The target is a bacterial protein containing a polymerase nucleotidyl transferase domain, and the sequence may represent just one domain of it: MIMLIEKNKTHLEELCKKYHVQKLELFGSAVTNNFDPANSDLDFLVQFQPLNQGELFAFYFDFLNDLRSLFGLKIDLITLESVNNPHLKIAIAPQRKTLYAA

The starting binder is a nanobody of 122 residues: QVQLQESGGGLVQPGGSLRLSCSASGSTSNIEATGWYRQALGKQRELVANIFSDGRTYYIDSVKGRFTISRDNAKNMVYLQMNSLKPEDTAVYFCNAMKRKSPYLSSFEQYWGQGTQVTVSS

Folding the sequences together gives this model.
């Protein structure tokens, strides 16, 4: 899984700049030994730079669609505003990898 | 799981008006925003306007002051009033709903209507 991300790292960074991403992390099965390309999602946690709310959702879905095109896989994209939920932080905190930081 | 149906499109002269309607049915809980996108021939679909669950609205610059989005929660309807129409507004207009996947995650899914044609031509 890491090799697929490394092959596309330049394009991934271009997408992150295009959509004003502050930080992008990989989590879930892609950072564990459990990834199955046929059945697993590629799970990202994204923090955007400050945007007005109308732009945020447009950027969210455009970024999600471009990630799907870049990797050719099912993508689950979670925004960091849910990270303030303590149940979510516990579930994803142990195994995350930073892919981009502005 | 959310079904959206647009109506109200048509042919109108420049300067004219149209009102688009979008009805929502099915599992409409957890909708964060409903709005309108448009796609002109040969172009990518673009956002036009959104109305959020808390009542805030957003418009792209090219339609501000001419278009008004509104909602009737009792009827599960969202409207786009389009005034002072220009030829560049010609497009298929799609209703869109953004639904939160769960109350605990900021992860979303979109639902689309089939589109309604708006043509502004002299």
């Amino acid at each position: 899984m890491i090799m697929l991300i490394e092959k596309n790292k330049t394009h991934l960074e271009e997408l992150c700049k295009k959509y004003h991403v502050q930080k992008l992390e990989l989590f879930g099965s892609a950072v564990t030994n459990n990834f199955d390309p046929a059945n697993s999602d590629l799970d990202f946690l994204v923090q955007f730079q400050p945007l007005n709310q109308g732009e945020l959702f447009a950027f969210y879905f455009d970024f999600l669609n471009d990630l799907r095109s870049l990797f050719g896989l099912k993508i689950d994209l979670i925004t960091l505003e849910s990270v303030n939920n303590p149940h979510l932080k516990i579930a994803i905190a142990p195994q995350r990898k930073t892919l981009y930081a502005a | 799981q959310v079904q959206l149906q647009e109506s109200g499109g048509g042919l109108v002269q420049p300067g004219g008006s149209l009102r688009l309607s979008c009805s929502a049915s099915g599992s409409t809980s957890n909708i964060e925003a409903t709005g309108w996108y448009r796609q002109a021939l040969g172009k990518q679909r673009e956002l036009v306007a959104n109305i959020f669950s808390d009542g805030r609205t957003y418009y792209i610059d090219s339609v501000k002051g001419r278009f008004t989005i509104s909602r009737d929660n009792a009827k599960n309807m969202v409207y786009l009033q389009m005034n002072s129409l220009k030829p560049e507004d010609t497009a298929v207009y799609f209703c869109n709903a953004m639904k939160r996947k769960s109350p605990y995650l900021s992860s979303f899914e979109q639902y689309w209507g089939q589109g309604t044609q708006v043509t502004v031509s002299s």

The site on the target combines a helical stretch from Gln53 to Asp62, which includes the aromatic residues Phe57, Tyr60 and Phe61, with a strand from Asp76 to Thr79. The loop residues Asn52 and Glu81 lie at its margins. The nanobody starts with CDR2 against the beginning of the helix and CDR3 reaching from the aromatics to the strand. Residues are numbered sequentially along each chain, not by an antibody scheme.

Every structure and effect described here is computed, and none rests on a binding measurement. Each round makes substitutions in the template, meaning the best binder so far, and is judged against it.

Round 1 makes Ser106Gly/Ser107Arg in CDR3, and the variant ranks about level with the template. Gly106 keeps the main-chain hydrogen bond to target Thr79, which needs no side chain, but gives up the serine's other contacts with Thr79 and Glu81. Arg107 replaces hydrogen bonds to target Asp76 and the Leu77 backbone with a salt bridge to Asp76, while binder Lys101 loses its own bridge to that carboxylate. One cation seems simply to stand in for another. The template stays as it is.

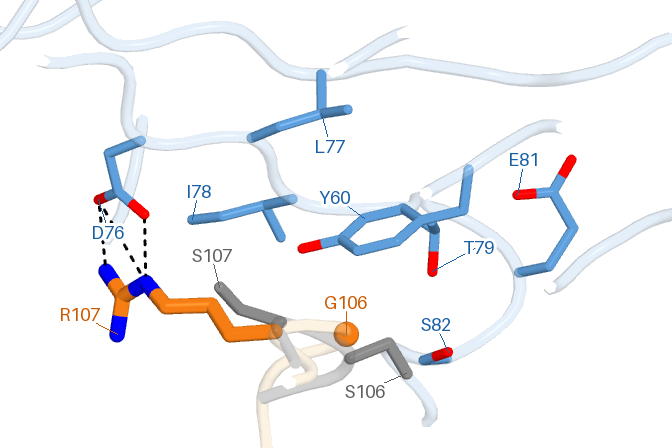
Ser106Gly/Ser107Arg beside target Asp76 to Thr79 and Glu81, with old side chains in gray, new ones in orange and target residues in blue. The close-ups each come from a single predicted structure, whose polar contacts are dashed; the discussion ignores those that don't recur across predictions.

Round 2, Arg56Leu/Ser106Thr/Ser107Phe, ranks lower and is dropped. Leucine in CDR2 cannot make the arginine's hydrogen bond to target Gln53, and both serines along the target strand become bulkier, with a branch at 106 and a ring at 107. The variant cannot be placed reliably on the target, so there are no new contacts to read and no way to say which substitution matters.

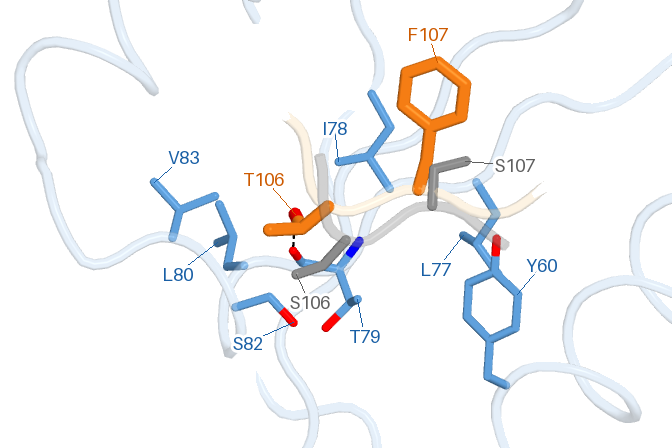
Ser106Thr/Ser107Phe with target Tyr60 and the stretch from Leu77 to Leu80.

With Tyr58Thr/Arg100Pro/Leu105Ala in round 3, the predicted effect is negative. In the template, binder Tyr58 lies against target Gly54, Leu105 against target Ile78 and Leu88, and Arg100 only grazes target Glu81. Two packing side chains shrink and a proline constrains the CDR3 backbone. Any of these could explain why no trustworthy complex emerges, and none is kept.

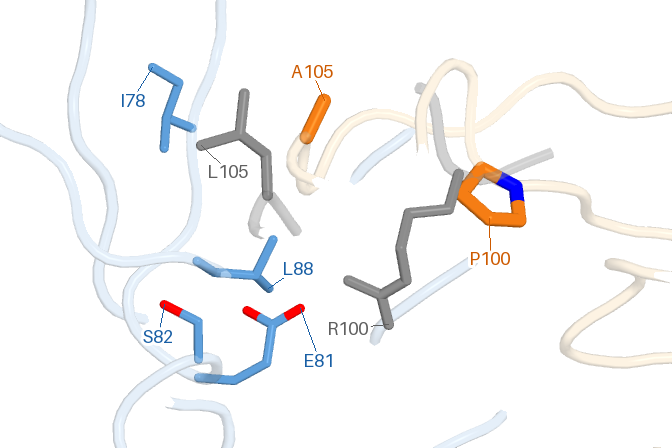
Leu105Ala and Arg100Pro near target Ile78, Glu81 and Leu88.

Round 4 brings Ser29Phe/Ser106Asn, and the modelled interaction gets stronger. Position 29, in CDR1, has no persistent contact with the target as either residue. Asn106 preserves the main-chain pairing with target Thr79, still packs against it and hydrogen-bonds to its backbone, although the serine's contacts with target Glu81 go, as does the packing of binder Ser107 on target Ile78. An amide is a natural partner for exposed backbone, which makes Asn106 the likelier contributor, but the two substitutions are not tested apart. Both enter the template.

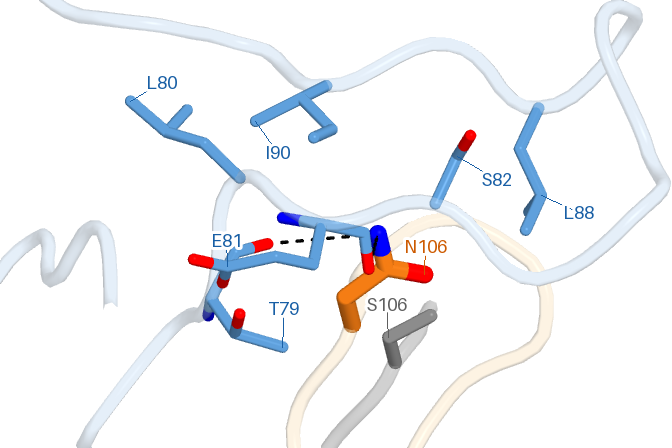
Ser106Asn alongside target Thr79, Leu80, Glu81 and Ser82.

Phe108Tyr, alone in round 5, is predicted to be harmless but no improvement. Either ring sits against target Phe57, Tyr60 and Phe61, and the backbone of this CDR3 residue keeps its hydrogen bond to Tyr60. The added hydroxyl finds no partner, which suggests that the ring does the work. The template retains phenylalanine.

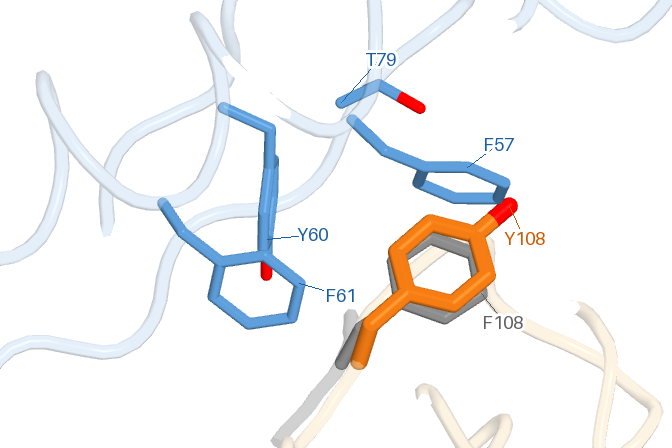
Phe108Tyr among target Phe57, Tyr60 and Phe61.

In round 6, Arg100Thr/Pro103Leu ranks far lower, and the template is unchanged. These CDR3 residues only brush the target, Arg100 at Val83 and Pro103 at Leu88, yet the variant has no dependable binding geometry. Such faint contacts do not explain the result. The proline's rigidity or the arginine's charge may help organize the loop.

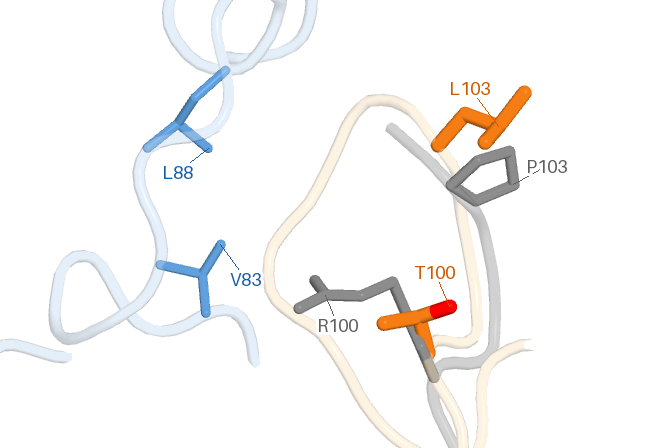
Pro103Leu and Arg100Thr near target Val83 and Leu88.

The modelled interaction gets weaker with Tyr58Phe/Glu109Gly in round 7. Binder Tyr58 packs against target Asn52 and Gly54, whereas phenylalanine keeps only Gly54. Position 109 hardly reaches target Phe61 before or after, but glycine may loosen CDR3, and binder Lys101 now lies near target Arg68, a pairing of like charges. The lost packing, the flexibility and the repulsion could each contribute. The pair is discarded.

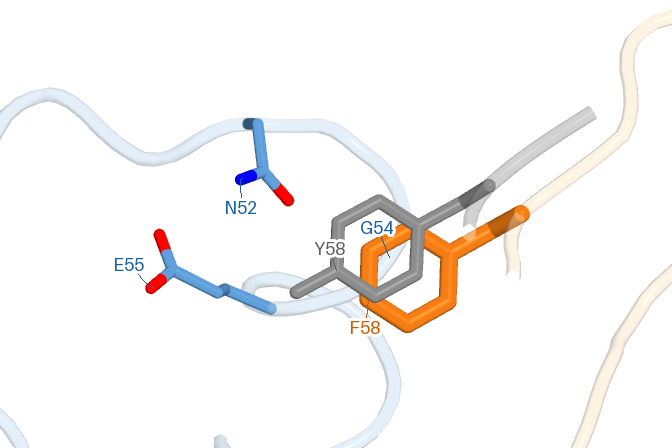
Tyr58Phe beside target Asn52, Gly54 and Glu55.

Round 8 combines Asp54Phe/Tyr104Gln/Phe108Tyr and is predicted to be harmful, so it too is set aside. The model cannot settle on a complex. Since Tyr108 is neutral by itself, suspicion falls on the other two, although binder Asp54 only skims target Gln53 and Tyr104 only skims target Leu88. The contacts offer little explanation, and an effect on loop shape is possible.

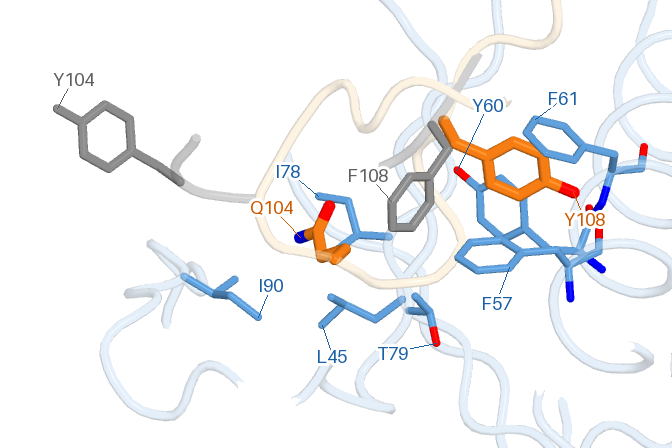
Phe108Tyr and Tyr104Gln, with the variant laid onto the template's pose, near target Phe57, Tyr60, Phe61, Ile78 and Thr79.

Round 9 tests Phe52His in CDR2, which leaves the ranking essentially unchanged. The phenylalanine packs on target Gln53 and Phe57, and the smaller, more polar histidine holds only Gln53. Apparently the contact between this ring and Phe57 contributes little. Histidine is not adopted.

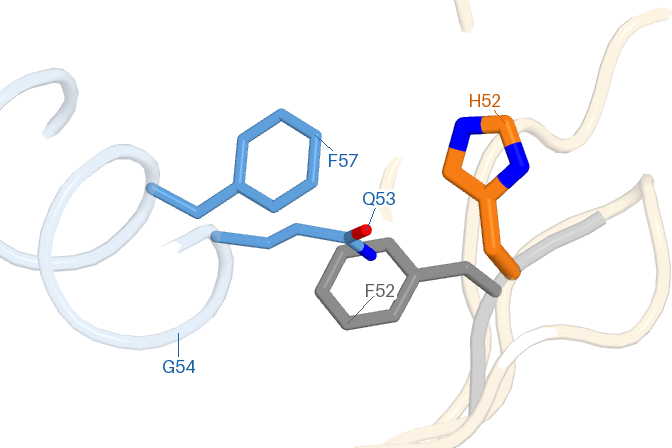
Phe52His facing target Gln53, Gly54 and Phe57.

For Arg100Asp/Tyr104Leu in round 10, the predicted effect is strongly negative. Again the original residues are peripheral, just reaching target Val83 and Leu88 respectively, and again the variant cannot be positioned with any certainty. Every loss of the positive charge at 100 so far accompanies a lower rank, which hints at an electrostatic or structural role, but always with another substitution present. The template keeps both residues.

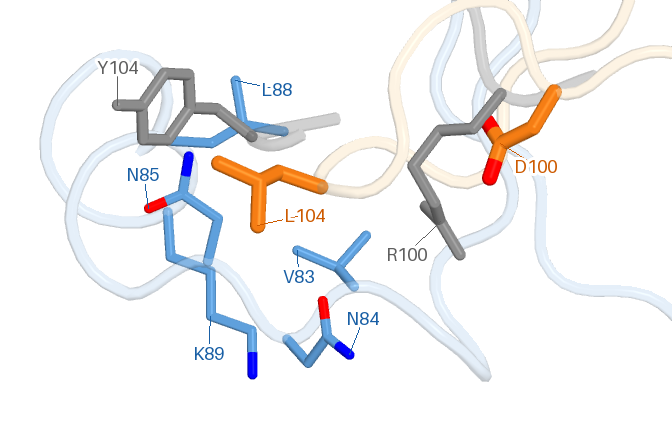
Tyr104Leu and Arg100Asp near target Val83, Asn84, Asn85 and Leu88.

The single substitution of round 11, Ser107Ile, is predicted to be helpful and joins the template. The serine hydrogen-bonds to target Asp76 and the backbone of Leu77, and isoleucine gives up these bonds to pack against Asp76. The contacts alone would hardly suggest a gain. Beta-branched residues favor an extended backbone, so isoleucine may steady the segment that pairs with the target strand while covering more surface. Size alone is an unlikely explanation, given that Arg107 and Phe107 bring no advance in their combinations.

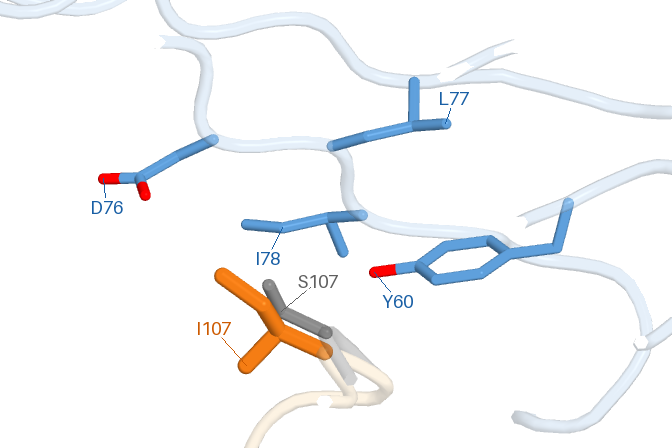
Ser107Ile against target Tyr60, Asp76, Leu77 and Ile78.

Round 12 trims CDR2 with Phe52Val/Arg56Ser, and the variant ranks higher. Valine still packs on target Gln53 and Phe57, though no longer on Gly54. Serine loses the arginine's hydrogen bond to Gln53 and makes only glancing contact. The gains appear around them: binder Glu32 meets target Phe57, framework Leu47 meets target Ala58, and binder Asn50 hydrogen-bonds to the backbone of target Gly54, while binder Tyr58 leaves target Asn52. Removing bulk probably lets the helix seat more closely, though neither substitution can be credited alone. Both are carried forward.

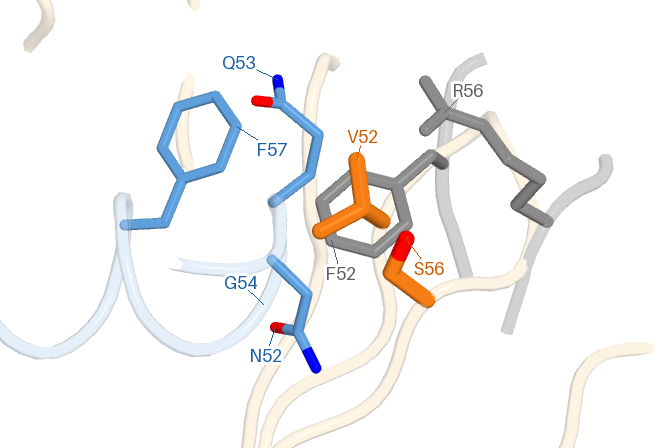
Phe52Val/Arg56Ser opposite target Asn52, Gln53, Gly54 and Phe57.

Under Asn50Phe/Ile107Ser in round 13, the modelled interaction gets much weaker. Binder Asn50 packs on target Gly54 and bonds to its backbone, whereas phenylalanine has no side-chain donor and only grazes target Ala58. Ser107 trades packing on target Asp76 and Ile78 for its former hydrogen bonds, and binder Lys101 regains its salt bridge to Asp76. Those polar contacts evidently do not compensate. Undoing round 11 probably accounts for part of the fall, and losing Asn50 may add to it. The template stands.

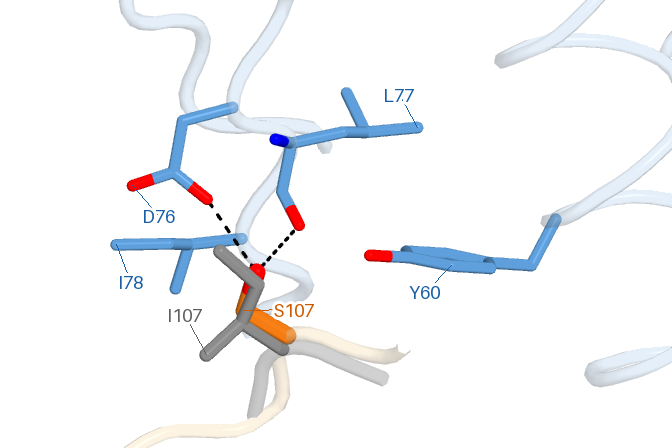
Ile107Ser beside target Tyr60, Asp76, Leu77 and Ile78.

Round 14, Tyr58Trp/Asn106Lys, ranks far below the template and is rejected. Binder Tyr58 by now lies across target Gly54, Glu55 and Ala58, and Asn106 pairs with target Thr79. A larger ring may crowd the helix, and lysine may suit the strand edge less well than a short amide. With no reliable model of the complex, both ideas remain conjecture.

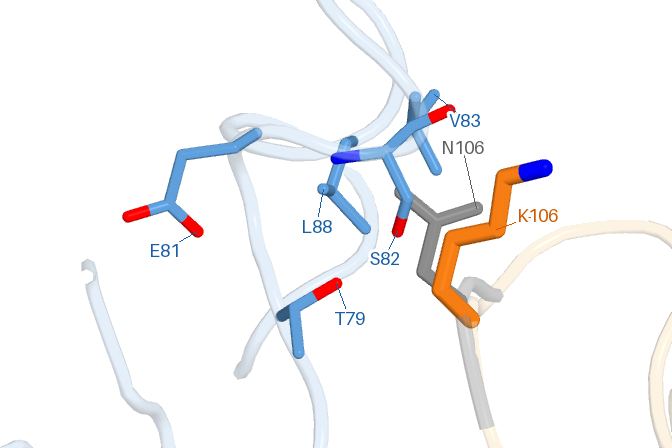
Asn106Lys near target Thr79, Glu81 and Ser82.

In round 15 the predicted effect of Ala33Gly/Met98Phe/Arg100Lys is positive, and all three pass into the template. Phe98 in CDR3 contacts target Phe57 and Phe61 as methionine does, but offers them a rigid aromatic face. In CDR1, Gly33 gives up the alanine's contact with Phe57, and binder Glu32 loses its contact there too. Lys100 conserves the charge with no lasting target contact. A plausible reading is that glycine makes room for better aromatic packing, though the contributions are not separated.

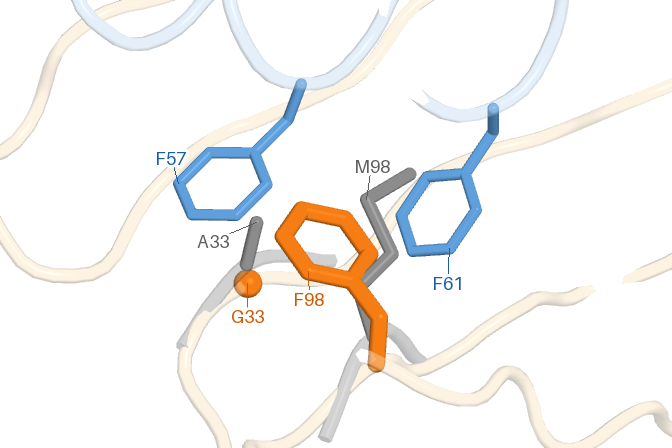
Met98Phe and Ala33Gly next to target Phe57 and Phe61.

Round 16 makes Phe98Val/Tyr104Trp, which ranks lower. Valine still reaches target Phe57 and Phe61, but with less surface to offer, and binder Glu32 returns to Phe57. Trp104, unlike the tyrosine, engages the target, packing on His87 and hydrogen-bonding through its backbone to Asn85. Meanwhile binder Asp54 and Ser56 lose their packing on target Gln53, and binder Tyr58 loses target Ala58. The new peripheral contacts seem not to repay a looser hold on the helix, and neither substitution is kept.

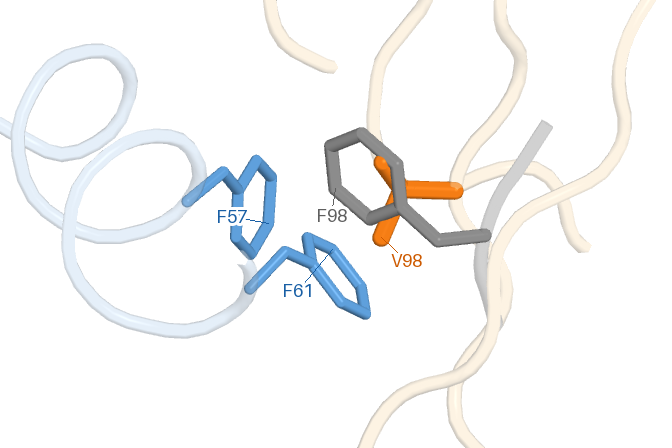
Phe98Val against target Phe57 and Phe61.

The best design is therefore that of round 15, carrying Ser29Phe/Ala33Gly/Phe52Val/Arg56Ser/Met98Phe/Arg100Lys/Ser106Asn/Ser107Ile. It ranks far above the start, and its interface is predicted with confidence.

Its sequence is: QVQLQESGGGLVQPGGSLRLSCSASGSTFNIEGTGWYRQALGKQRELVANIVSDGSTYYIDSVKGRFTISRDNAKNMVYLQMNSLKPEDTAVYFCNAFKKKSPYLNIFEQYWGQGTQVTVSS

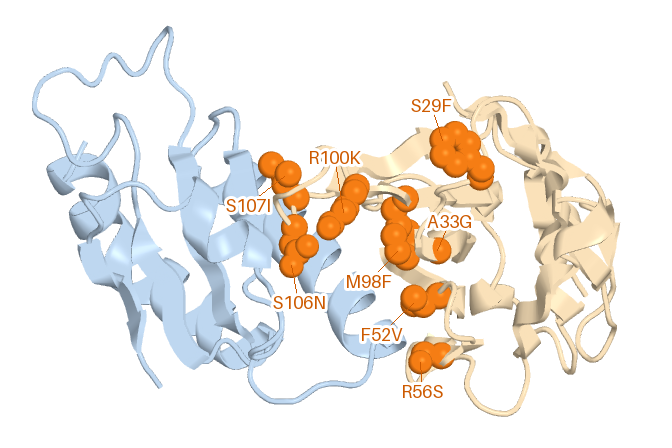
The whole final complex, with the target in pale blue, the binder in pale orange and the side chains that differ from the start as orange spheres.

For this target, the predictions favor covering the aromatic patch of Phe57, Tyr60 and Phe61 with rings at binder positions 98 and 108, flanked by Gln110. Phenylalanine and tyrosine serve about equally at 108. Along the target strand they favor main-chain pairing with Thr79 from a compact residue such as Asn106, followed by isoleucine at 107, the one gain traced to a single substitution. A salt bridge to target Asp76 appears dispensable. Around target Gln53 to Ala58, they favor small side chains at binder positions 52 and 56, with Asn50 bonding to the helix backbone and Tyr58 and Leu47 packing alongside.

The things to avoid are less certain, because they come from combined substitutions: a bulky ring at binder position 50, replacing Tyr58, a long cation at 106, a small residue at 98 and losing the positive charge at 100. Binder residues 103 to 105 also deserve caution, since every variant that alters them ranks lower, even where the original side chain scarcely meets the target.